# Side-chain recognition between a minibinder and a class V aminotransferase-fold enzyme

The target is a Bdellovibrionales enzyme of the aminotransferase class V fold, a family that depends on pyridoxal phosphate. The site spans several helices and adjoining loops, where nonpolar side chains lie among polar and charged ones.

Target sequence: MSEPNATKGFGSDNHAGVHPAIMESLVHINSGHSPSYGTDPLSHELYKLVEKLFGSTAEAHMVFNGTAANVLAIKSLVSSHHSIVCTTDSHLNVDECGAPEANIGCKLIAVPTEHGKLTPAQVEETLIRKGDQHFSQVKAISITQPTELGTLYSKEEMLALSQCAKQHGLFFHVDGARFIYAAEALNATFKELTADVGVDALSFGGTKNGLLFGEMVILFNDQAKKDFKYVRKQQMQLPSKMRFLAAQFLQLLGPEELWKQIAREGHSKALELATRLKDIDGVEVVHPVQANSVFMKFPQAWTKPLRDRHFFYIWDEKTWIARLMISFDTTLDDIESFIQTINEVKKL

Starting binder, 87 residues: GGISVSEFMEALREMSKNMRLLREFIRELKRKRPGATDEEIMEEVKKFIKKNNIRLYEGGKRLEPDELVRMSNEELKSLLRKLRIFE

Folding the sequences together gives this model.
């Protein structure tokens, strides 16, 4: 079967299909009957695996999509009179169509940052008018790890943010849509990057990492856990055939560590792409390449001929920066083809 | 009914492990022999499959080592590309 475009694009890891090992898991479990709504044996096995990997306080809840994971994680921590500190680049702020505001009623305080990373000092600058009934009260910080710009917080940076949050009575949320890349790059366990650094709630990505559907909300904070199951149901995020979500996460996170293979390959290919781009006159790689994306500043005139062959998004139209996303199925040939296309376009 | 947790976890392990072992073998083979043709690579892959008793899963069916070795090199290459083992 031929593909409609001989080369795969660089638009999003959401554009890739399901990882072959994960697809086979779905087919393999598709027989017989099993309890619905999360009480089946595979769901229980996943809950135990999450406790093993993220720490004994970790409580996993499967949901349909990443926006649901972020909304529900934050809704478990704050009320409508609260504010959440995040970065201007955060998906929470720019790409959820106002879902946090609509479903929680909270205010987002978006802070501009270098390379997408929030600092304790920036958080502290937002903590004004405490106790003023006219002013929504900051109650949580939310970071993305790896960031939307493909950069990473170190364990020490995460701990510093957590300590800042604790000092000021704030909760600490992490949007981990691509969290596997942080764990692989830092050579860290999931526990070391969550429970051990004081994370209260994690949105853990599945779909960007090769799943068909499904993400997790992982709760570490007892307040967040208390009524979560009711809020998830009210927000229409309780899947019926839960064994199929569980099977996918069991394959991703199981003892052969498929997540680590995906992360290592994706980061390695992002580095290869970045290395090749840095040798091209007119192209600048504008952020450190620490996960599975490359941000290139390039001549605007090249846009149409490049995108006609290799789809990608323009991340920043003011400075003309593209985001090039690597998926689990991106090959070295895909990268070579892209570089060849740039060289052809450059001659026009 | 259905498959027990223990049976499912063992199948998961086999699926992931064997895909990883083949990908690592092919990567190392290409590094050691950068001029190797796809045909030469498939012949070495068949030896590795037989020596290591490699099973693969495709479409819910477990493919035994002897089945994989008996495929033509073009059939095996097509399967490994479908499974994202061979680029």
């Amino acid at each position: 079967m031929s593909e409609p475009n001989a080369t795969k694009g660089f638009g999003s890891d959401n554009h890739a299909g399901v990882h072959p090992a994960i697809m086979e898991s779905l087919v393999h479990i598709n027989s017989g009957h099993s309890p619905s709504y999360g009480t089946d044996p595979l769901s229980h096995e996943l809950y135990k695996l999450v406790e093993k990997l993220f720490g004994s306080t970790a409580e996993a809840h499967m949901v349909f999509n990443g926006t649901a994971a972020n909304v529900l994680a934050i809704k478990s921590l704050v009320s409508s009179h609260h504010s959440i500190v995040c970065t201007t680049d955060s998906h929470l702020n720019v790409d959820e169509c106002g879902a946090p505001e609509a479903n929680i009623g909270c205010k987002l305080i978006a802070v501009p940052t270098e390379h997408g990373k929030l600092t304790p000092a920036q958080v502290e600058e937002t903590l004004i008018r405490k106790g003023d009934q006219h002013f929504s009260q900051v109650k949580a910080i939310s970071i993305t790890q790896p960031t939307e710009l493909g950069t990473l917080y170190s364990k020490e940076e995460m701990l510093a943010l957590s300590q800042c949050a604790k000092q000021h009575g704030l909760f600490f949320h992490v949007d981990g849509a691509r969290f596997i890349y942080a764990a692989e790059a830092l050579n860290a366990t999931f526990k070391e990057l969550t429970a051990d650094v004081g994370v209260d709630a994690l949105s853990f990505g599945g779909t960007k990492n090769g799943l068909l559907f499904g993400e997790m909300v992982i709760l570490f904070n007892d307040q967040a856990k208390k009524d979560f199951k009711y809020v998830r149901k009210q927000q229409m995020q309780l899947p019926s055939k839960m064994r199929f979500l569980a099977a996918q996460f069991l394959q991703l996170l199981g003892p052969e560590e498929l997540w680590k293979q995906i992360a290592r390959e994706g980061h390695s290919k992002a580095l290869e792409l970045a290395t090749r781009l840095k040798d091209i006159d007119g192209v600048e790689v504008v952020h450190p390449v620490q996960a599975n994306s490359v941000f290139m500043k390039f001549p605007q005139a090249w846009t149409k001929p490049l995108r006609d062959r290799h789809f990608f998004y323009i991340w920043d139209e003011k400075t003309w920066i593209a985001r090039l996303m690597i998926s689990f199925d991106t090959t070295l040939d895909d990268i070579e083809s892209f570089i060849q296309t740039i060289n052809e376009v450059k001659k026009l | 009914g259905g498959i027990s947790v223990s049976e499912f976890m063992e199948a998961l392990r086999e699926m992931s492990k064997n895909m990883r072992l083949l990908r690592e073998f092919i990567r190392e083979l290409k590094r050691k022999r950068p001029g190797a043709t796809d045909e030469e690579i498939m012949e070495e892959v068949k030896k590795f499959i037989k020596k290591n008793n490699i099973r693969l899963y495709e479409g819910g069916k477990r493919l035994e080592p002897d089945e994989l070795v008996r495929m033509s090199n073009e059939e095996l290459k097509s399967l490994l590309r479908k499974l994202r083992i061979f680029e």

All structures and outcomes here are computed predictions, plausible but untested by experiment. Each round makes replacements in the binder and compares the result with the incumbent, the best design so far.

## 1. Valine 5 to histidine

Val5, in the binder's first helix, rests against the target's Pro41 and Glu45. Histidine here is predicted to bind worse. The variant has no reliable placement on the target, so the reason is uncertain, but a larger, polar ring may fit poorly where compact valine sits.

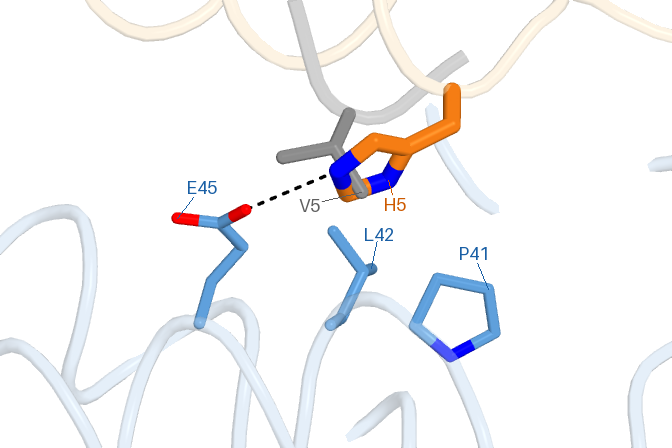
Valine 5 to histidine beside target Pro41, Leu42 and Glu45, with the old side chain gray, the new one orange and target residues blue. Each close-up shows one of several predicted models, with close polar atoms joined by dashes; some don't hold up in repeat predictions, and the text doesn't count them.

## 2. Valine 5 to alanine, serine 16 to threonine, methionine 19 to asparagine

Along the first helix, Val5 touches target Pro41 and Glu45, Ser16 hydrogen-bonds to target Gln251 and touches Glu256, and Met19 lies against target Pro20 and Ala21. Together the replacements bring a large predicted loss. No dependable bound structure emerges. Reduced nonpolar surface at positions 5 and 19 may contribute, but the effects cannot be separated.

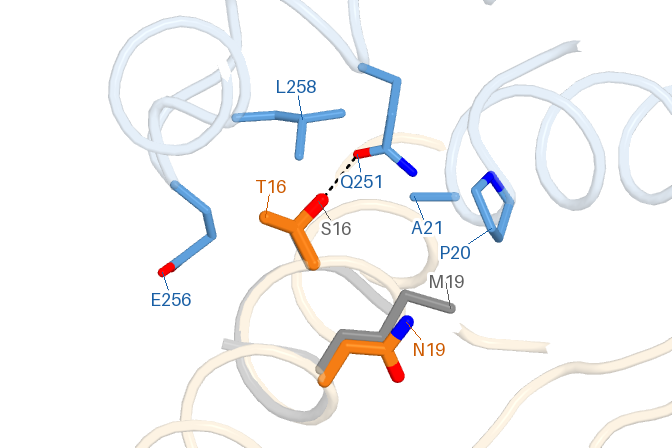
Serine 16 to threonine and methionine 19 to asparagine, with target Pro20, Ala21, Gln251, Glu256 and Leu258.

## 3. Serine 16 to glutamine

This replacement changes only Ser16, the hydrogen-bond partner of target Gln251. The variant ranks lower, and its position on the target is uncertain. Glutamine can also form hydrogen bonds, but its longer chain may carry the amide past that partner.

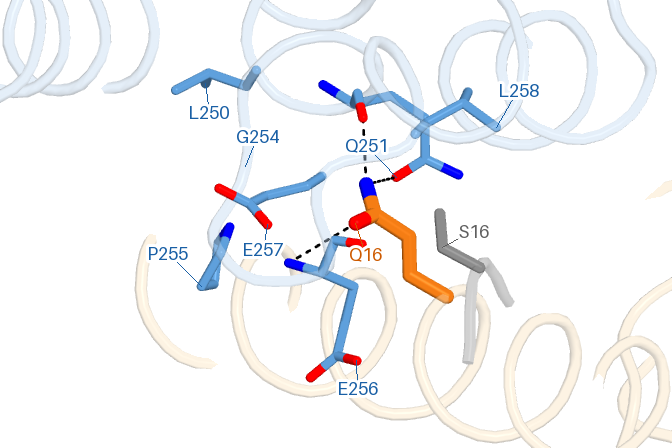
Serine 16 to glutamine near target Leu250, Gln251 and the stretch from Gly254 to Leu258.

## 4. Serine 16 to asparagine

The same serine, beside target Gln251 and Glu256, now becomes the shorter amide. The result is a predicted gain, and this design becomes the incumbent. Asn16 hydrogen-bonds to both the side chain and backbone of Gln251 while still touching Glu256. Elsewhere, binder Tyr57 gains contact with target His28. One methylene shorter than glutamine, asparagine probably holds its amide at a more suitable distance.

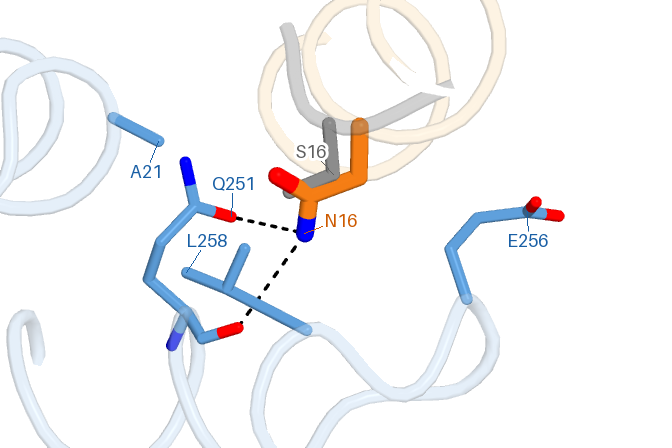
Serine 16 to asparagine among target Ala21, Gln251, Glu256 and Leu258.

## 5. Lysine 82 to methionine

Lys82, in the binder's fourth helix, only grazes target Pro20. Replacing it with methionine is expected to hurt. Met82 is just as peripheral, and binder Met15 gains contact with target Ala21, so the contacts do not explain the loss.

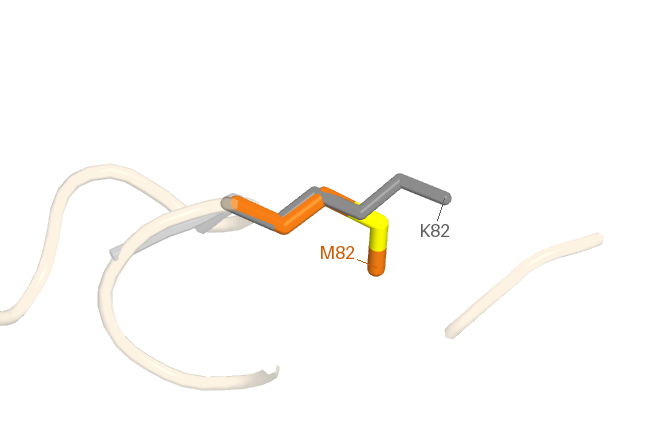
Lysine 82 to methionine, with no target residue near enough to draw.

## 6. Methionine 19 to tyrosine

In the incumbent, Met19 leans on target Ala21. The tyrosine variant ranks lower. Its ring still meets Ala21, but the binder's arginines rearrange: Arg20 replaces Arg23 against target Gln261, Arg27 pairs with target Glu265, and Arg84 leaves target Phe328. The rigid ring may disturb an arrangement that flexible methionine allows.

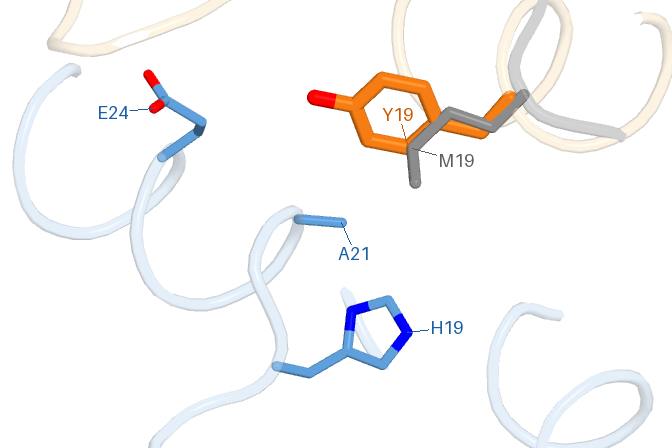
Methionine 19 to tyrosine beside target His19, Ala21 and Glu24.

## 7. Alanine 11 to isoleucine

Ala11, in the first helix, scarcely reaches target His28. With isoleucine, the design is predicted to bind better and takes over as incumbent. Ile11 sits against the histidine, and binder Met15 gains contact with target Ala21. The larger hydrocarbon probably fills space that alanine's methyl group leaves open.

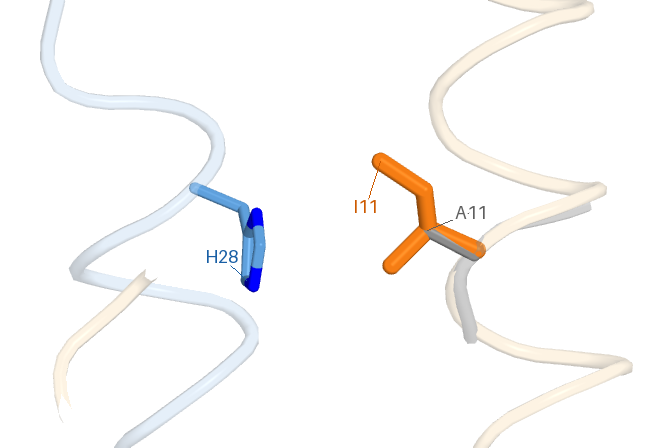
Alanine 11 to isoleucine next to target His28.

## 8. Tyrosine 57 to serine

Tyr57, on the binder's first strand, also lies against target His28. Serine gives a predicted loss. It hydrogen-bonds to target Glu24 and His28, while binder Met15 loses contact with target Ala21. Hydrogen bonds must compete with water, and these apparently fail to repay the loss of aromatic packing.

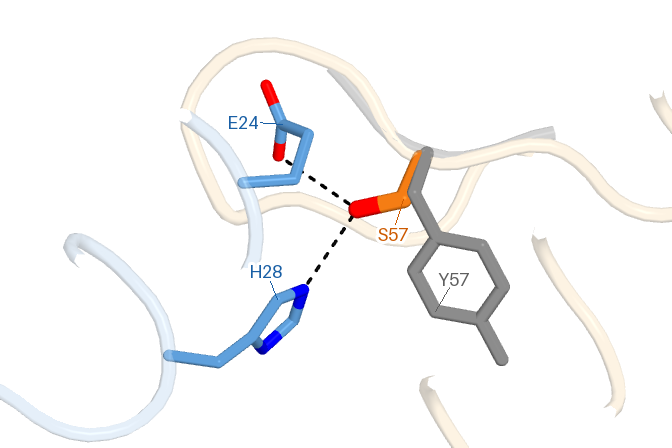
Tyrosine 57 to serine with target Glu24 and His28.

## 9. Arginine 27 to histidine, glutamate 39 to arginine, arginine 84 to leucine

Arg27, in the first helix, brushes target Glu265, while Glu39, in the second, makes no lasting target contact. The loop residue Arg84 touches target Pro20 and Asp329. The combination ranks higher, and all three replacements pass into the incumbent.

Neither His27 nor Arg39 steadily engages the target. Leu84 keeps the old contacts and adds target His19 and Phe328. A nonpolar side chain nestling among these rings is a plausible source of the gain, although no variant tests it alone.

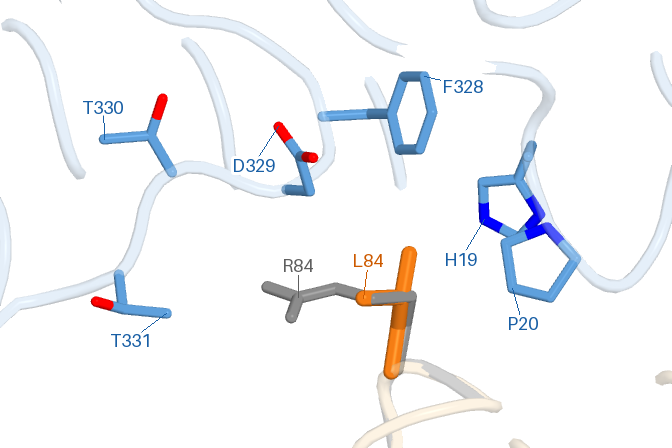
Arginine 84 to leucine with target His19, Pro20 and the stretch from Phe328 to Thr331.

## 10. Asparagine 16 to arginine

The incumbent's Asn16 hydrogen-bonds to target Gln251 and touches Glu256. Arginine is predicted to bind far worse. It contacts target Gln251, Glu256 and Leu258, but its hydrogen bond goes to Gln261. Binder Leu12 also loses target Ser25. Arginine is probably too long to preserve the local fit, and a new salt bridge from binder Arg23 to target Glu265 does not compensate.

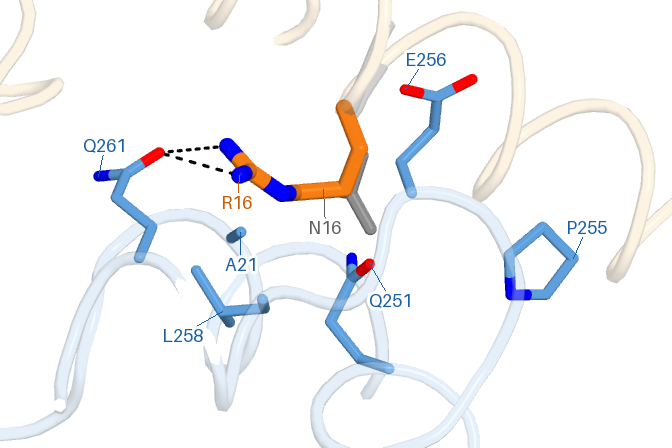
Asparagine 16 to arginine among target Gln251, Glu256, Leu258 and Gln261.

## 11. Asparagine 16 to phenylalanine

Here an aromatic ring replaces the amide that bonds to target Gln251. The design ranks lower. Phe16 lies against target Glu256, Leu258 and Gln261, and among other shifts binder Leu84 loses target His19. The ring cannot supply the hydrogen bond to Gln251, and its added packing seems an inadequate substitute.

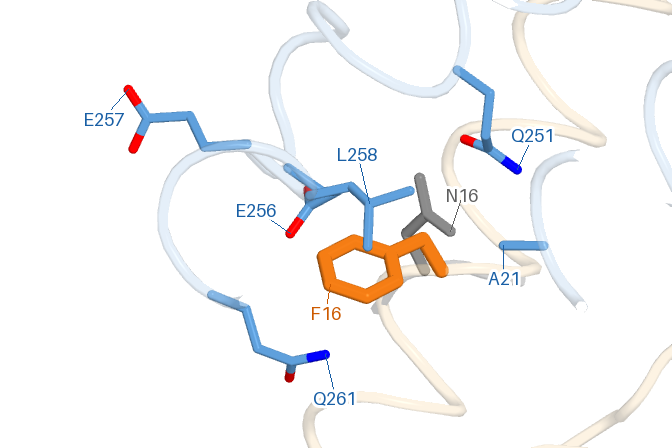
Asparagine 16 to phenylalanine near target Gln251, Glu256, Leu258 and Gln261.

## 12. Glycine 1 to tyrosine, phenylalanine 8 to asparagine, glutamate 87 to isoleucine

Gly1 skims target Gly32 and His33. Phe8, in the first helix, sits among target Ser25, His28, Ile29, Leu42 and Ala247. The terminal Glu87, though near the like-charged target Glu265, forms a salt bridge with target Lys269, touches Thr331 and hydrogen-bonds to the Leu332 backbone. These replacements are expected to hurt greatly.

Asn8 offers only a hydrogen bond to His28, and neither Tyr1 nor Ile87 holds a steady contact. Losing both aromatic packing and the terminal polar interactions probably explains the result, in unknown proportions.

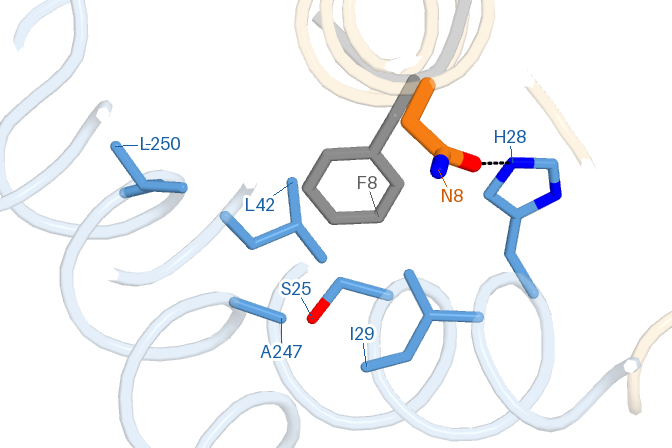
Phenylalanine 8 to asparagine amid target Ser25, His28, Ile29, Leu42, Ala247 and Leu250.

## 13. Asparagine 16 to aspartate

Asn16, against target Gln251 and Glu256, gives way to an acid of nearly identical shape. The predicted loss is large. Asp16 keeps the hydrogen bond to Gln251 and the contact with Glu256, although binder Leu12 loses target Ser25. Charge is the likely cause, since the new carboxylate sits beside an acidic target residue.

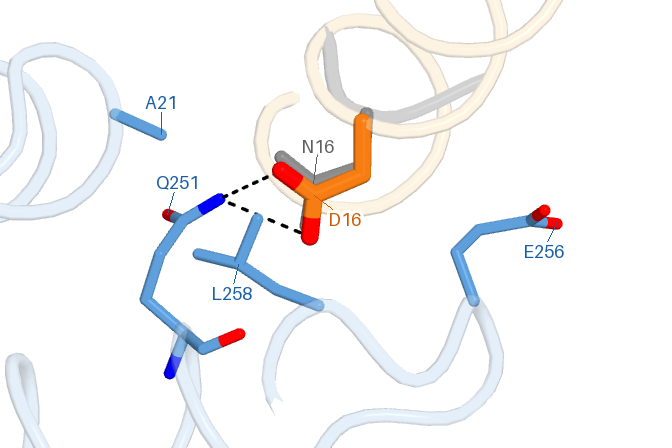
Asparagine 16 to aspartate with target Ala21, Gln251, Glu256 and Leu258.

## 14. Arginine 23 to tryptophan

Arg23, in the first helix, rests on target Gln261. Tryptophan ranks about the same, so the incumbent stays. Trp23 touches both Gln261 and target Glu265, which suggests a tolerant position where extra contact brings little benefit.

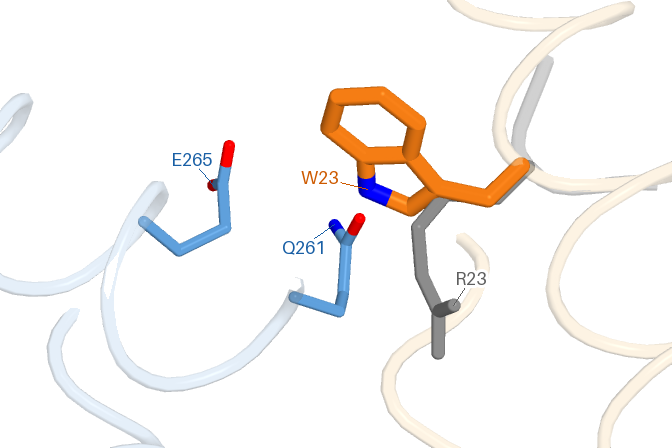
Arginine 23 to tryptophan beside target Gln261 and Glu265.

## 15. Lysine 17 to arginine, tyrosine 57 to histidine, glycine 60 to leucine

Lys17, in the first helix, touches target Glu256, Tyr57 meets target His28, and the loop backbone at Gly60 hydrogen-bonds to target Glu24. The variant is predicted to bind far worse and cannot be placed with confidence. Leucine may disfavor a loop shape that glycine permits, but either of the other replacements could contribute.

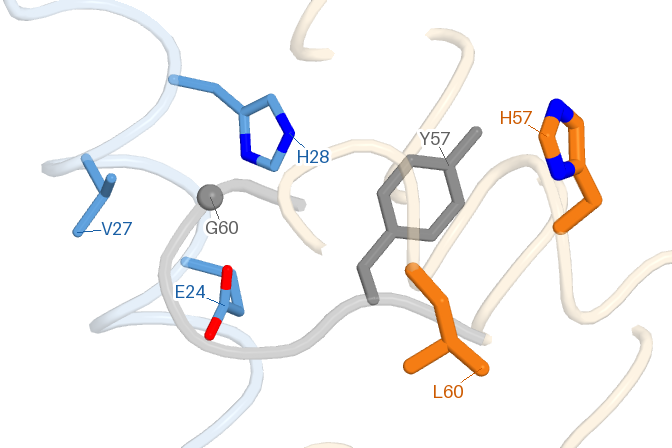
Glycine 60 to leucine and tyrosine 57 to histidine, laid onto the earlier design's pose, with target Glu24, Val27 and His28.

## The resulting design

The best design overall is the incumbent from round 9, which ranks far higher than the start and has a confidently predicted interface. It carries Ile11, Asn16, His27, Arg39 and Leu84.

Final sequence: GGISVSEFMEILREMNKNMRLLREFIHELKRKRPGATDREIMEEVKKFIKKNNIRLYEGGKRLEPDELVRMSNEELKSLLRKLLIFE

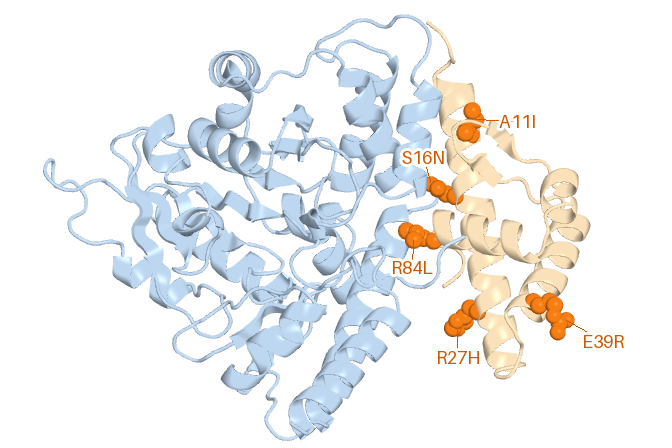
The whole final complex, with the target pale blue, the binder pale orange and side chains that differ from the start as orange spheres.

## What this target asks of a binder

The predictions favor a first helix with a nonpolar face, formed by Val5, Phe8, Met9, Ile11, Leu12, Met15 and Met19. They prefer compact valine to histidine at position 5, isoleucine to alanine at 11, and flexible methionine to tyrosine at 19. Target His28 appears best served by packing, supplied by binder Phe8, Ile11 and Tyr57.

At position 16, the predictions favor a short, neutral amide that hydrogen-bonds to target Gln251. Longer, aromatic and acidic alternatives all fare worse than asparagine, whereas position 23 accepts either arginine or tryptophan.

Around this core, the favored model places binder Leu84 against target Pro20 and Phe328, and the backbone of binder Gly59 and Gly60 against target Glu24. Salt bridges join binder Arg20 to target Glu256 and binder Glu87 to target Lys269. None of these features is tested in isolation. The predictions argue against trading large packing side chains for small polar ones, even when hydrogen bonds result, and against putting a negative charge at position 16, beside target Glu256.